# Sequence edits to a minibinder against a LysR family substrate-binding protein

The target was a LysR family substrate-binding domain-containing protein from Actinomycetes.

Target sequence, possibly a single domain: MVRAVRRRLPGLDLATEETTIAPLVEGLRKGRYDVAFTRPPLVEGLENRTLVSEPVCAVLPEGHPLAQRAELTLGELAGEHWVLTPRSSWEPWHRAFDESFRAAGFTPDVVRRDASVQSLLGLVAAGVGVTRLARSASNLRRTGVVFVPLTGESVPTEMVWLSGNDSPALHRLLDVVTEMAAATDFTRSG

Starting binder sequence: MEEEEEEEFEEMAEKYAEKLKKERKERGEEEDEEYDLFSEIYAFAIMYLAFNEDGGSVMVKLRKN

The two are predicted to dock like this:
Amino acid sequence: MVRAVRRRLPGLDLATEETTIAPLVEGLRKGRYDVAFTRPPLVEGLENRTLVSEPVCAVLPEGHPLAQRAELTLGELAGEHWVLTPRSSWEPWHRAFDESFRAAGFTPDVVRRDASVQSLLGLVAAGVGVTRLARSASNLRRTGVVFVPLTGESVPTEMVWLSGNDSPALHRLLDVVTEMAAATDFTRSG
Amino acid sequence: MEEEEEEEFEEMAEKYAEKLKKERKERGEEEDEEYDLFSEIYAFAIMYLAFNEDGGSVMVKLRKN
């Protein structure tokens, strides 16, 4: 179990919860939560603010011929074996994911799927295939893999909340976190 | 998320939150408990999304106490 609440502020009590996109929308609409951090695509009817956008990277075995490139196109990897996470049950994400490969002109030869990003990186390190992840996944520090940015591919992280929510505490969080995202090294090395 | 992955995620989130706090201190800004809490929430959210590329979200409930 993962818990992020470390300290309370006078007059605030913060709680965080892991969830998927469908319960996220319901939780916002029912007032169970005030705000979520998530990645697009989203449903209509929510306010959003992009905090940071980061490269999407090809993840290659360390000895791969393309591992020394500064960047790649997705199409340059069309002939590879791919290891990917399971397909999302959230149809807009499922469709957007498939479209990126289709737009690159190929259907990936998926030889393995694994829900664990760490296990997926282990498969790449073992030479089973290549994968595609946001650059922030490199924080897992798996040896034997190299992250290479994919040209023109980025993924935003957003805060989302229900339209019309004027809570001062919510808007204070939005403003402070927006400032953090602009000032942090997470938003830079791209 | 597996137990081993969960420990790694938590360590990364803590490290990132401390980096945000250190950067504020290096800018000469005063200590602020609210900023520290929001740093921890943001760091948690960013690291969680890195581990859950296929649709994870971090939900926050703000309360008055």

All structures were predicted, and every effect on binding was judged computationally from the modelled interface rather than measured.

## Trial 1: Ala50Met

Ala50Met, in the binder's second helix, gave a better predicted binder than the starting design. Alanine had rested against target Ser136, whereas methionine also reached target Ala137, Leu140 and Phe186. The longer, flexible side chain probably filled a largely nonpolar space that a methyl group could not span. This design became the incumbent.

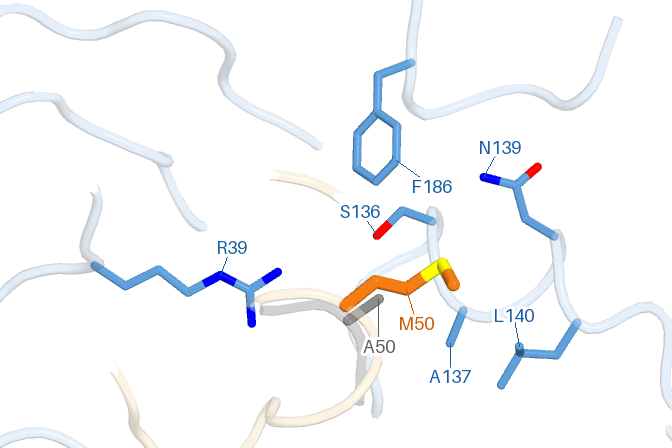
Ala50Met near target Ser136, Ala137, Leu140 and Phe186, with the old side chain in gray, the new one in orange and target residues in blue. The close-ups each come from a single predicted structure, whose polar contacts are dashed; a bond that most other predictions lack is treated as absent in the text.

## Trial 2: Glu10Gln and Ile41Asn

With Glu10Gln and Ile41Asn, the design was a far poorer predicted binder than the incumbent. Binder position 10, in the first helix, only grazed the target before and after. In the second helix, Ile41 had lain against target Leu12 and Phe37, while asparagine met target Leu14 and Thr16 instead. A polar amide in these hydrophobic surroundings was a plausible cost, although the edits were not separated. Both were discarded.

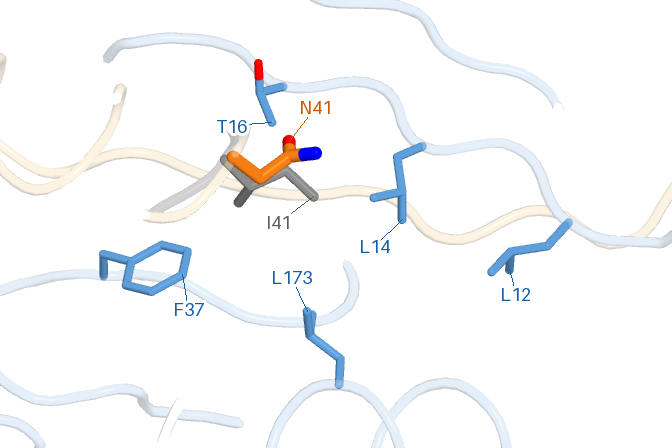
Ile41Asn with target Leu12, Leu14, Thr16 and Phe37.

## Trial 3: Glu40Lys and Leu62Val

Glu40Lys with Leu62Val produced a poorer predicted binder, and the incumbent stood. Binder Glu40, in the second helix, had brushed target Leu9, and lysine found no stable partner. On the binder's strand, Val62 kept the backbone hydrogen bond to target Asp34 and the contact with Ala169, but exchanged target Leu170 and Leu173 for Leu12. The shorter side chain, the charge reversal or both could have been responsible.

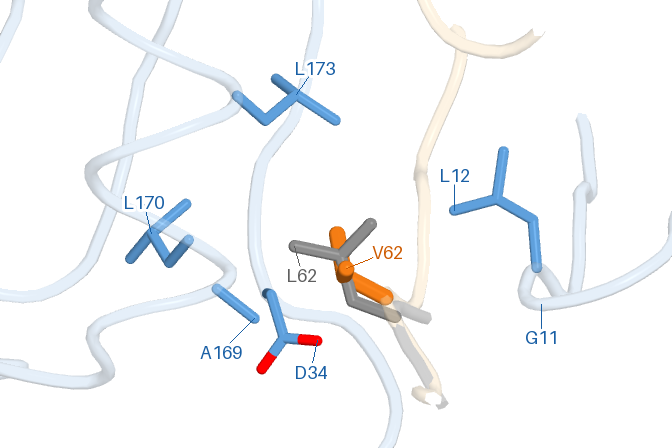
Leu62Val with target Leu12, Asp34, Ala169, Leu170 and Leu173.

## Trial 4: Tyr35Phe

Tyr35Phe left predicted binding about the same and was not kept. This second-helix tyrosine had touched target Val176 and Met180. Phenylalanine retained only Val176, while binder Ser39 picked up Met180. The hydroxyl group therefore appeared dispensable.

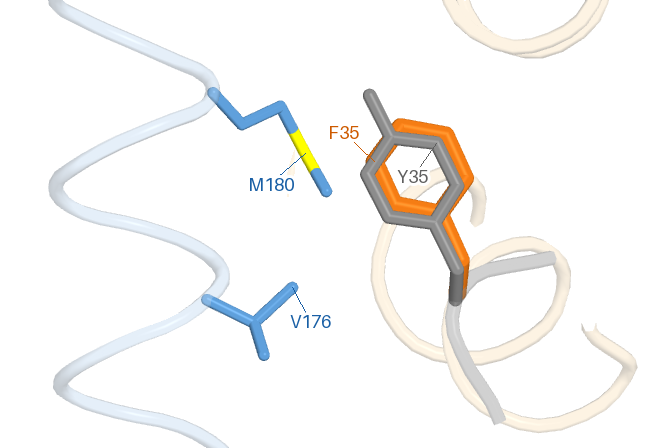
Tyr35Phe beside target Val176 and Met180.

## Trial 5: Val60Trp and Arg63Ser

The strand edits Val60Trp and Arg63Ser made a poorer predicted binder. Tryptophan preserved the backbone pairing with target Asp34 and Val35, but its packing shifted from target Val35 and Phe37 toward Leu9 and Leu12, perhaps because the ring was too large for the valine's site. Serine gave up the arginine's salt bridge to target Asp13 and its backbone bond to target Gly11. Either change could have mattered, and neither was retained.

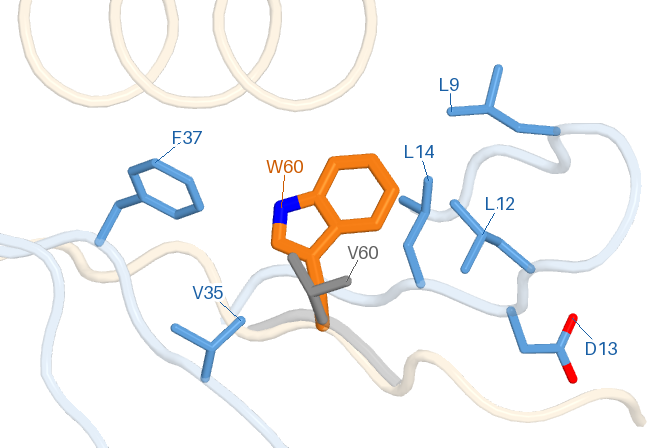
Val60Trp among target Leu9, Leu12, Leu14, Val35 and Phe37.

## Trial 6: Gly55Leu

The Gly55Leu variant was neither a better nor a poorer predicted binder. Glycine, in the loop before the binder's strand, had only skimmed target Trp90. Leucine contacted target Thr85 and Ala115 and formed a backbone bond with target Thr19. However, binder Glu53 and Asp54 lost their packing against target Ala134 and Thr85, respectively, which may have offset the gain. The incumbent was unchanged.

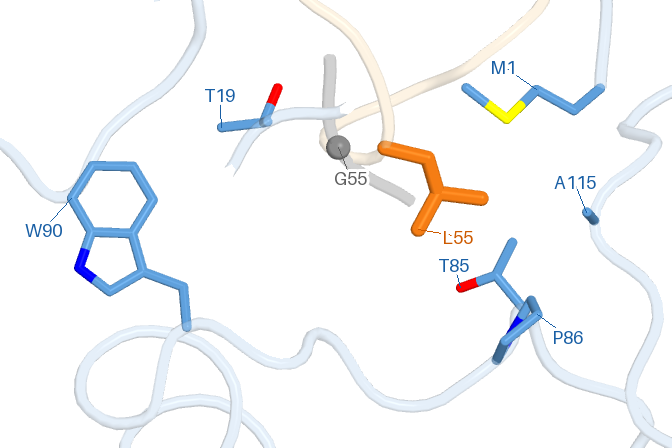
Gly55Leu with target Thr19, Thr85, Trp90 and Ala115.

## Trial 7: Asp54Gly

Asp54Gly, in the same loop, yielded a comparable predicted binder and was set aside. Removing the side chain ended its contact with target Thr85, but binder Glu53 took up that contact while leaving target Ala134. The loop seemed able to redistribute its contacts at little cost.

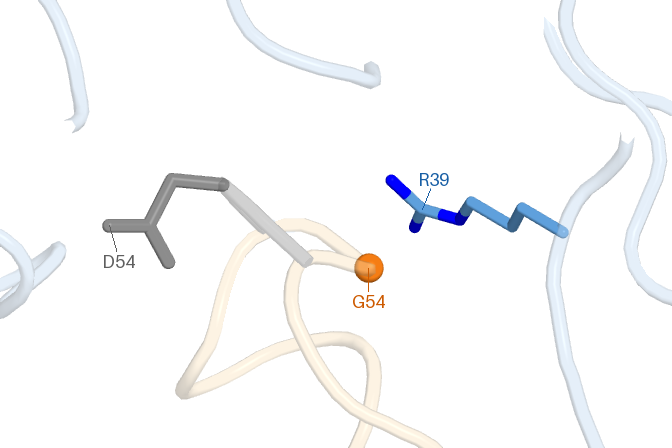
Asp54Gly near target Arg39, with the old binder superimposed on the new pose.

## Trial 8: Glu6Arg and Met59Ala

Together, Glu6Arg and Met59Ala gave a better predicted binder. In the first helix, Glu6 had scarcely reached target Val5, whereas arginine formed a salt bridge with target Glu18, despite lying near the positive charge of target Arg3. On the strand, Ala59 still touched target Tyr33 but lost the methionine's packing against target Glu17 and Ala36, and its backbone partner changed from target Ala15 to Glu17. The salt bridge or a reseated strand might explain the gain, but neither edit was tested alone. Both joined Ala50Met in the new incumbent.

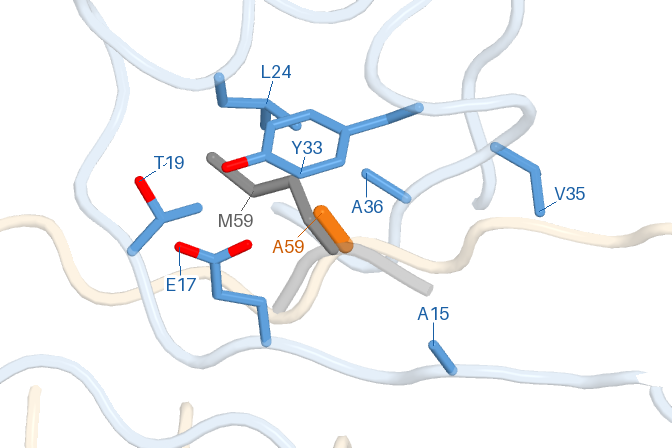
Met59Ala with target Ala15, Glu17, Tyr33 and Ala36.

## Trial 9: Leu62Ile

Leu62Ile made no appreciable difference to predicted binding. Like leucine, isoleucine contacted target Leu14, Ala169 and Leu170 and bonded through its backbone to target Asp34, although some packing moved from target Leu12 to Asp34. A hydrophobic side chain of equal size apparently served as well. The incumbent kept leucine.

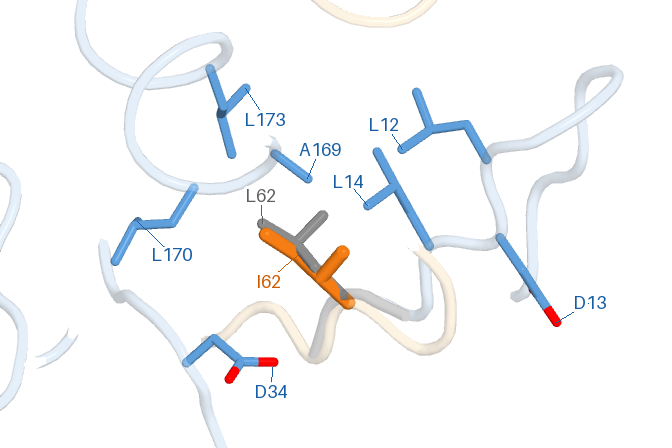
Leu62Ile among target Leu12, Leu14, Asp34, Ala169 and Leu170.

## Trial 10: Phe44Tyr and Ile46Met

Combining Phe44Tyr and Ile46Met in the second helix resulted in a similar predicted binder. Tyrosine stayed against target Glu18 and added a hydrogen bond to it. Methionine kept the isoleucine's contacts with target Thr157 and Phe186 and also reached Val52. Elsewhere, binder Lys19 lost touch with target Thr184. The added contacts brought no evident net benefit, and the edits were dropped.

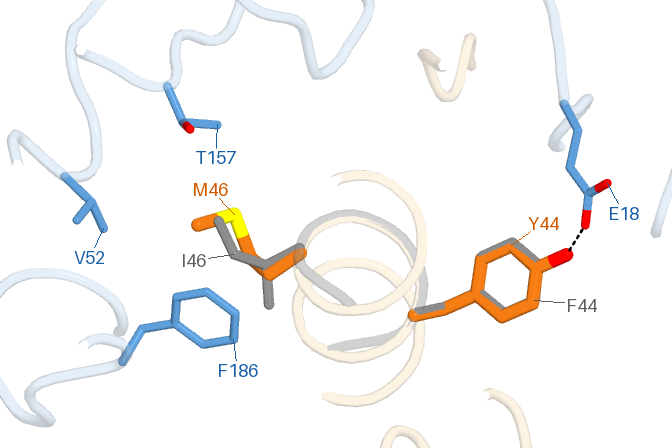
Phe44Tyr and Ile46Met with target Glu18, Val52, Thr157 and Phe186.

## Trial 11: Tyr35Leu and Gly55Ser

Predicted binding held roughly level with Tyr35Leu and Gly55Ser. Leucine retained target Val176 but not Met180. Serine settled against target Ala115, where glycine had made only marginal contacts, and binder Phe51 gained a backbone bond to target Val117. These changes may have cancelled, or each may have been minor. Neither edit was carried forward.

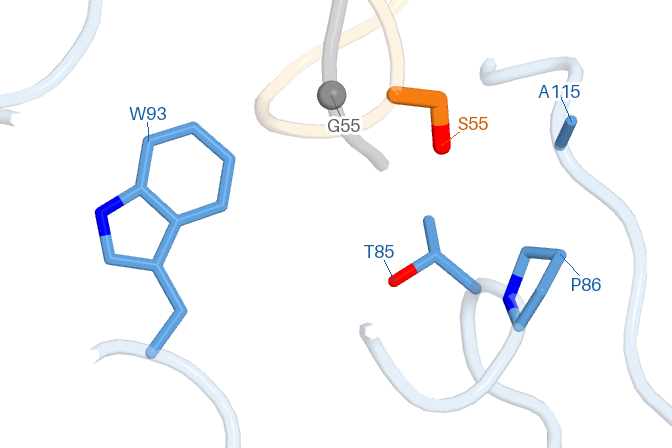
Gly55Ser near target Thr85, Pro86, Trp93 and Ala115.

## Trial 12: Tyr35Thr and Ser57Ala

The design carrying Tyr35Thr and Ser57Ala was about as good a predicted binder as the incumbent, which remained in place. Threonine hardly reached the tyrosine's partners, target Val176 and Met180. On the strand, alanine lost the serine's hydrogen bond to target Thr38 but preserved packing and backbone pairing with target Thr19. This suggested that neither the aromatic ring nor the serine hydroxyl was essential.

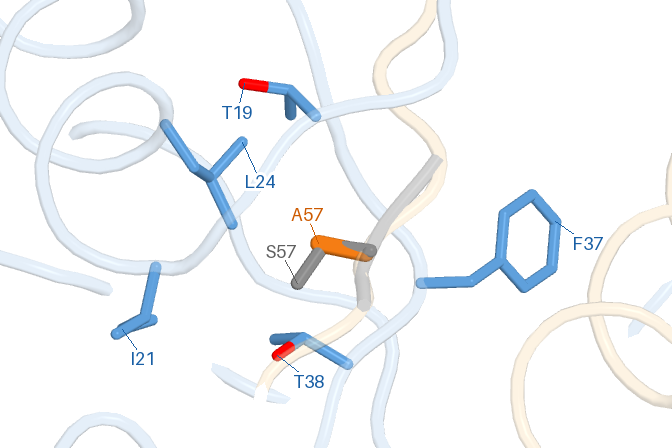
Ser57Ala with target Thr19, Ile21 and Thr38.

## Trial 13: Ile46Pro

Ile46Pro made the design a far poorer predicted binder and was rejected. Proline kept the contact with target Phe186 but lost Thr157. In addition, binder Phe44 parted from target Glu18, and binder Lys19 and Glu23 lost their interactions with target Thr184. Proline lacks the amide hydrogen needed for helical hydrogen bonding, so it probably disturbed the second helix and the positioning of neighbouring contacts.

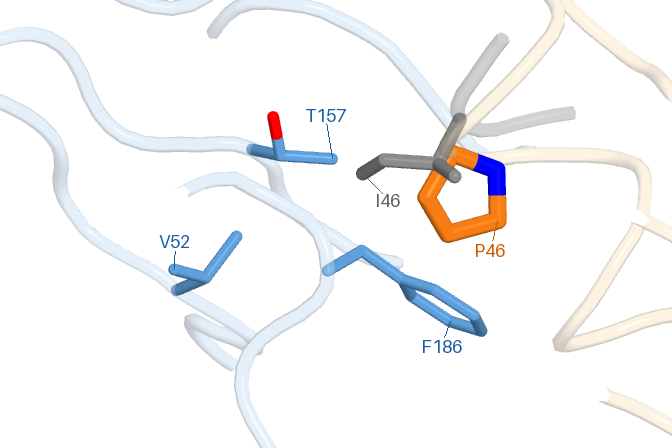
Ile46Pro beside target Val52, Thr157 and Phe186.

## Trial 14: Tyr48Leu

A poorer predicted binder resulted from Tyr48Leu, in the second helix. Both side chains lay against target Glu18, so the direct contacts did not explain the decline. Nearby, binder Leu49 lost target Phe37 and gained Arg39, while binder Glu53 lost its salt bridge to that arginine. The aromatic ring may have helped to seat this end of the helix, and tyrosine was retained.

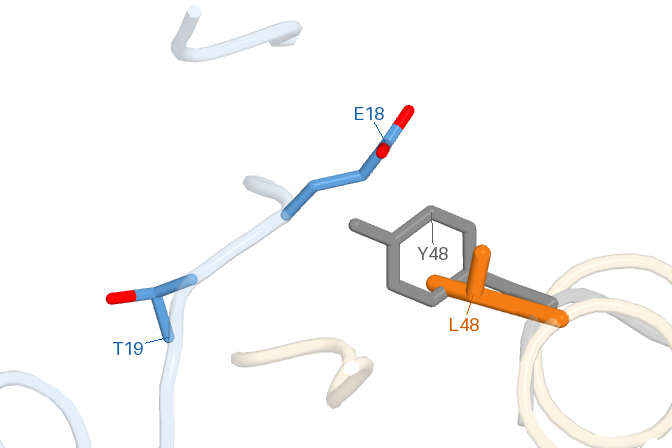
Tyr48Leu beside target Glu18 and Thr19.

## Trial 15: Glu53Pro and Arg63Asn

Glu53Pro with Arg63Asn gave an essentially equivalent predicted binder. Proline, here in a loop, kept target Val117 but lost the glutamate's salt bridge to target Arg39 and its interactions with Leu133 and Ala134. Asparagine maintained backbone pairing with target Asp13, added packing against it and removed a positive charge near target Arg6. Relief of that repulsion might have balanced the losses. The incumbent was not replaced.

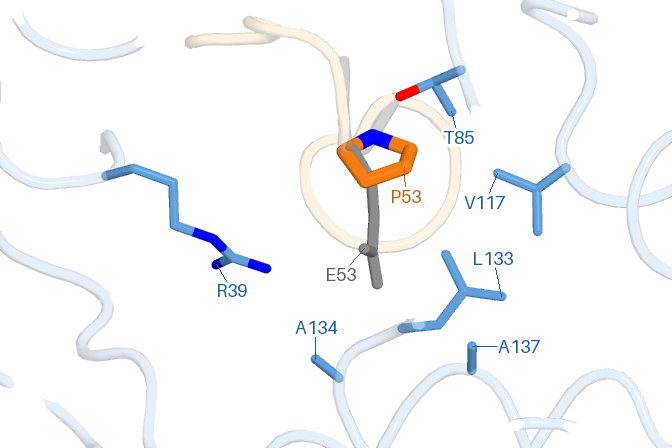
Glu53Pro with target Arg39, Val117, Leu133 and Ala134.

## Trial 16: Tyr35Leu and Arg63Met

With Tyr35Leu and Arg63Met, predicted binding was little changed. Leucine again kept target Val176 and lost Met180. Methionine preserved the backbone bond to target Asp13, lay against that residue and carried no charge to repel target Arg6. The backbone at binder position 63 thus seemed more important than its charge. Neither edit was adopted.

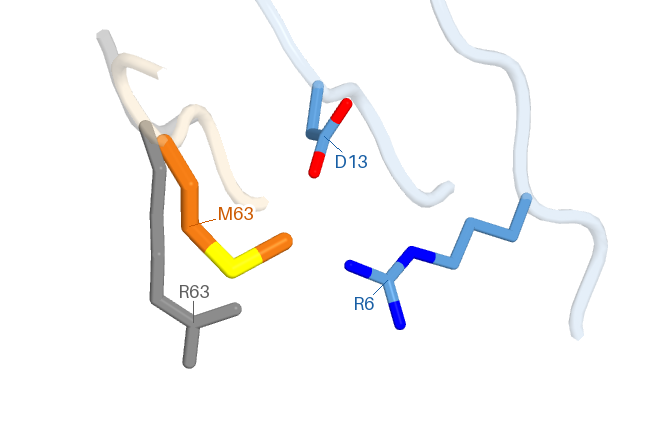
Arg63Met near target Arg6 and Asp13.

## Final design: Glu6Arg, Ala50Met and Met59Ala

The best design was the incumbent from trial 8. It was a far better predicted binder than the starting design, and its interface was modelled with confidence.

Final binder sequence: MEEEEREEFEEMAEKYAEKLKKERKERGEEEDEEYDLFSEIYAFAIMYLMFNEDGGSVAVKLRKN

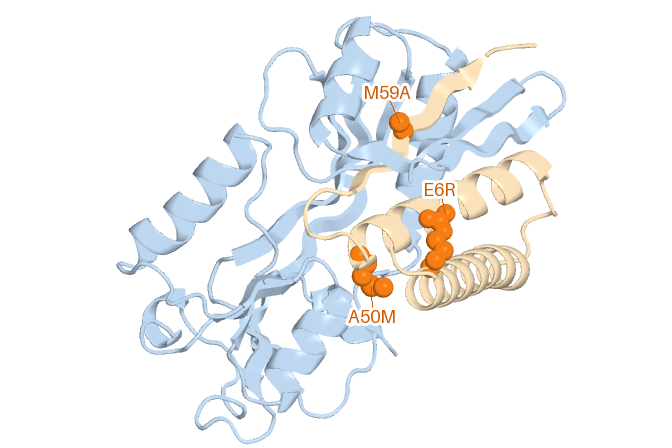
The final complex, with the target in pale blue, the binder in pale orange and side chains that differ from the start as orange spheres.

The predictions favored an unbroken second helix with a hydrophobic face. Binder Phe38 and Tyr42 lay against the target's helical stretch from Arg172 to Ala181, and binder Ile41, Ala45 and Leu49 gathered around target Phe37. A long nonpolar side chain at binder position 50, reaching target Leu140 and Phe186, was the only gain traced to a single edit. Binder position 46 accepted isoleucine or methionine, and tyrosine was preferred to leucine at position 48.

They also favored a binder strand, spanning positions 57 to 63, that paired with the target's backbone, with a compact valine at 60 and leucine or isoleucine at 62. Alanine at 59 was favored jointly with arginine at 6, which reached target Glu18. Binder positions 35, 53 to 55, 57 and 63 tolerated substitutions, and extra loop contacts brought no clear advantage.

The clearest things to avoid were proline at binder position 46 and leucine at 48. A polar residue at 41, a bulky one at 60 and a shorter one at 62 also appeared unfavorable, although each was tested only alongside another edit (Glu10Gln, Arg63Ser and Glu40Lys, respectively) that may have contributed to the predicted loss.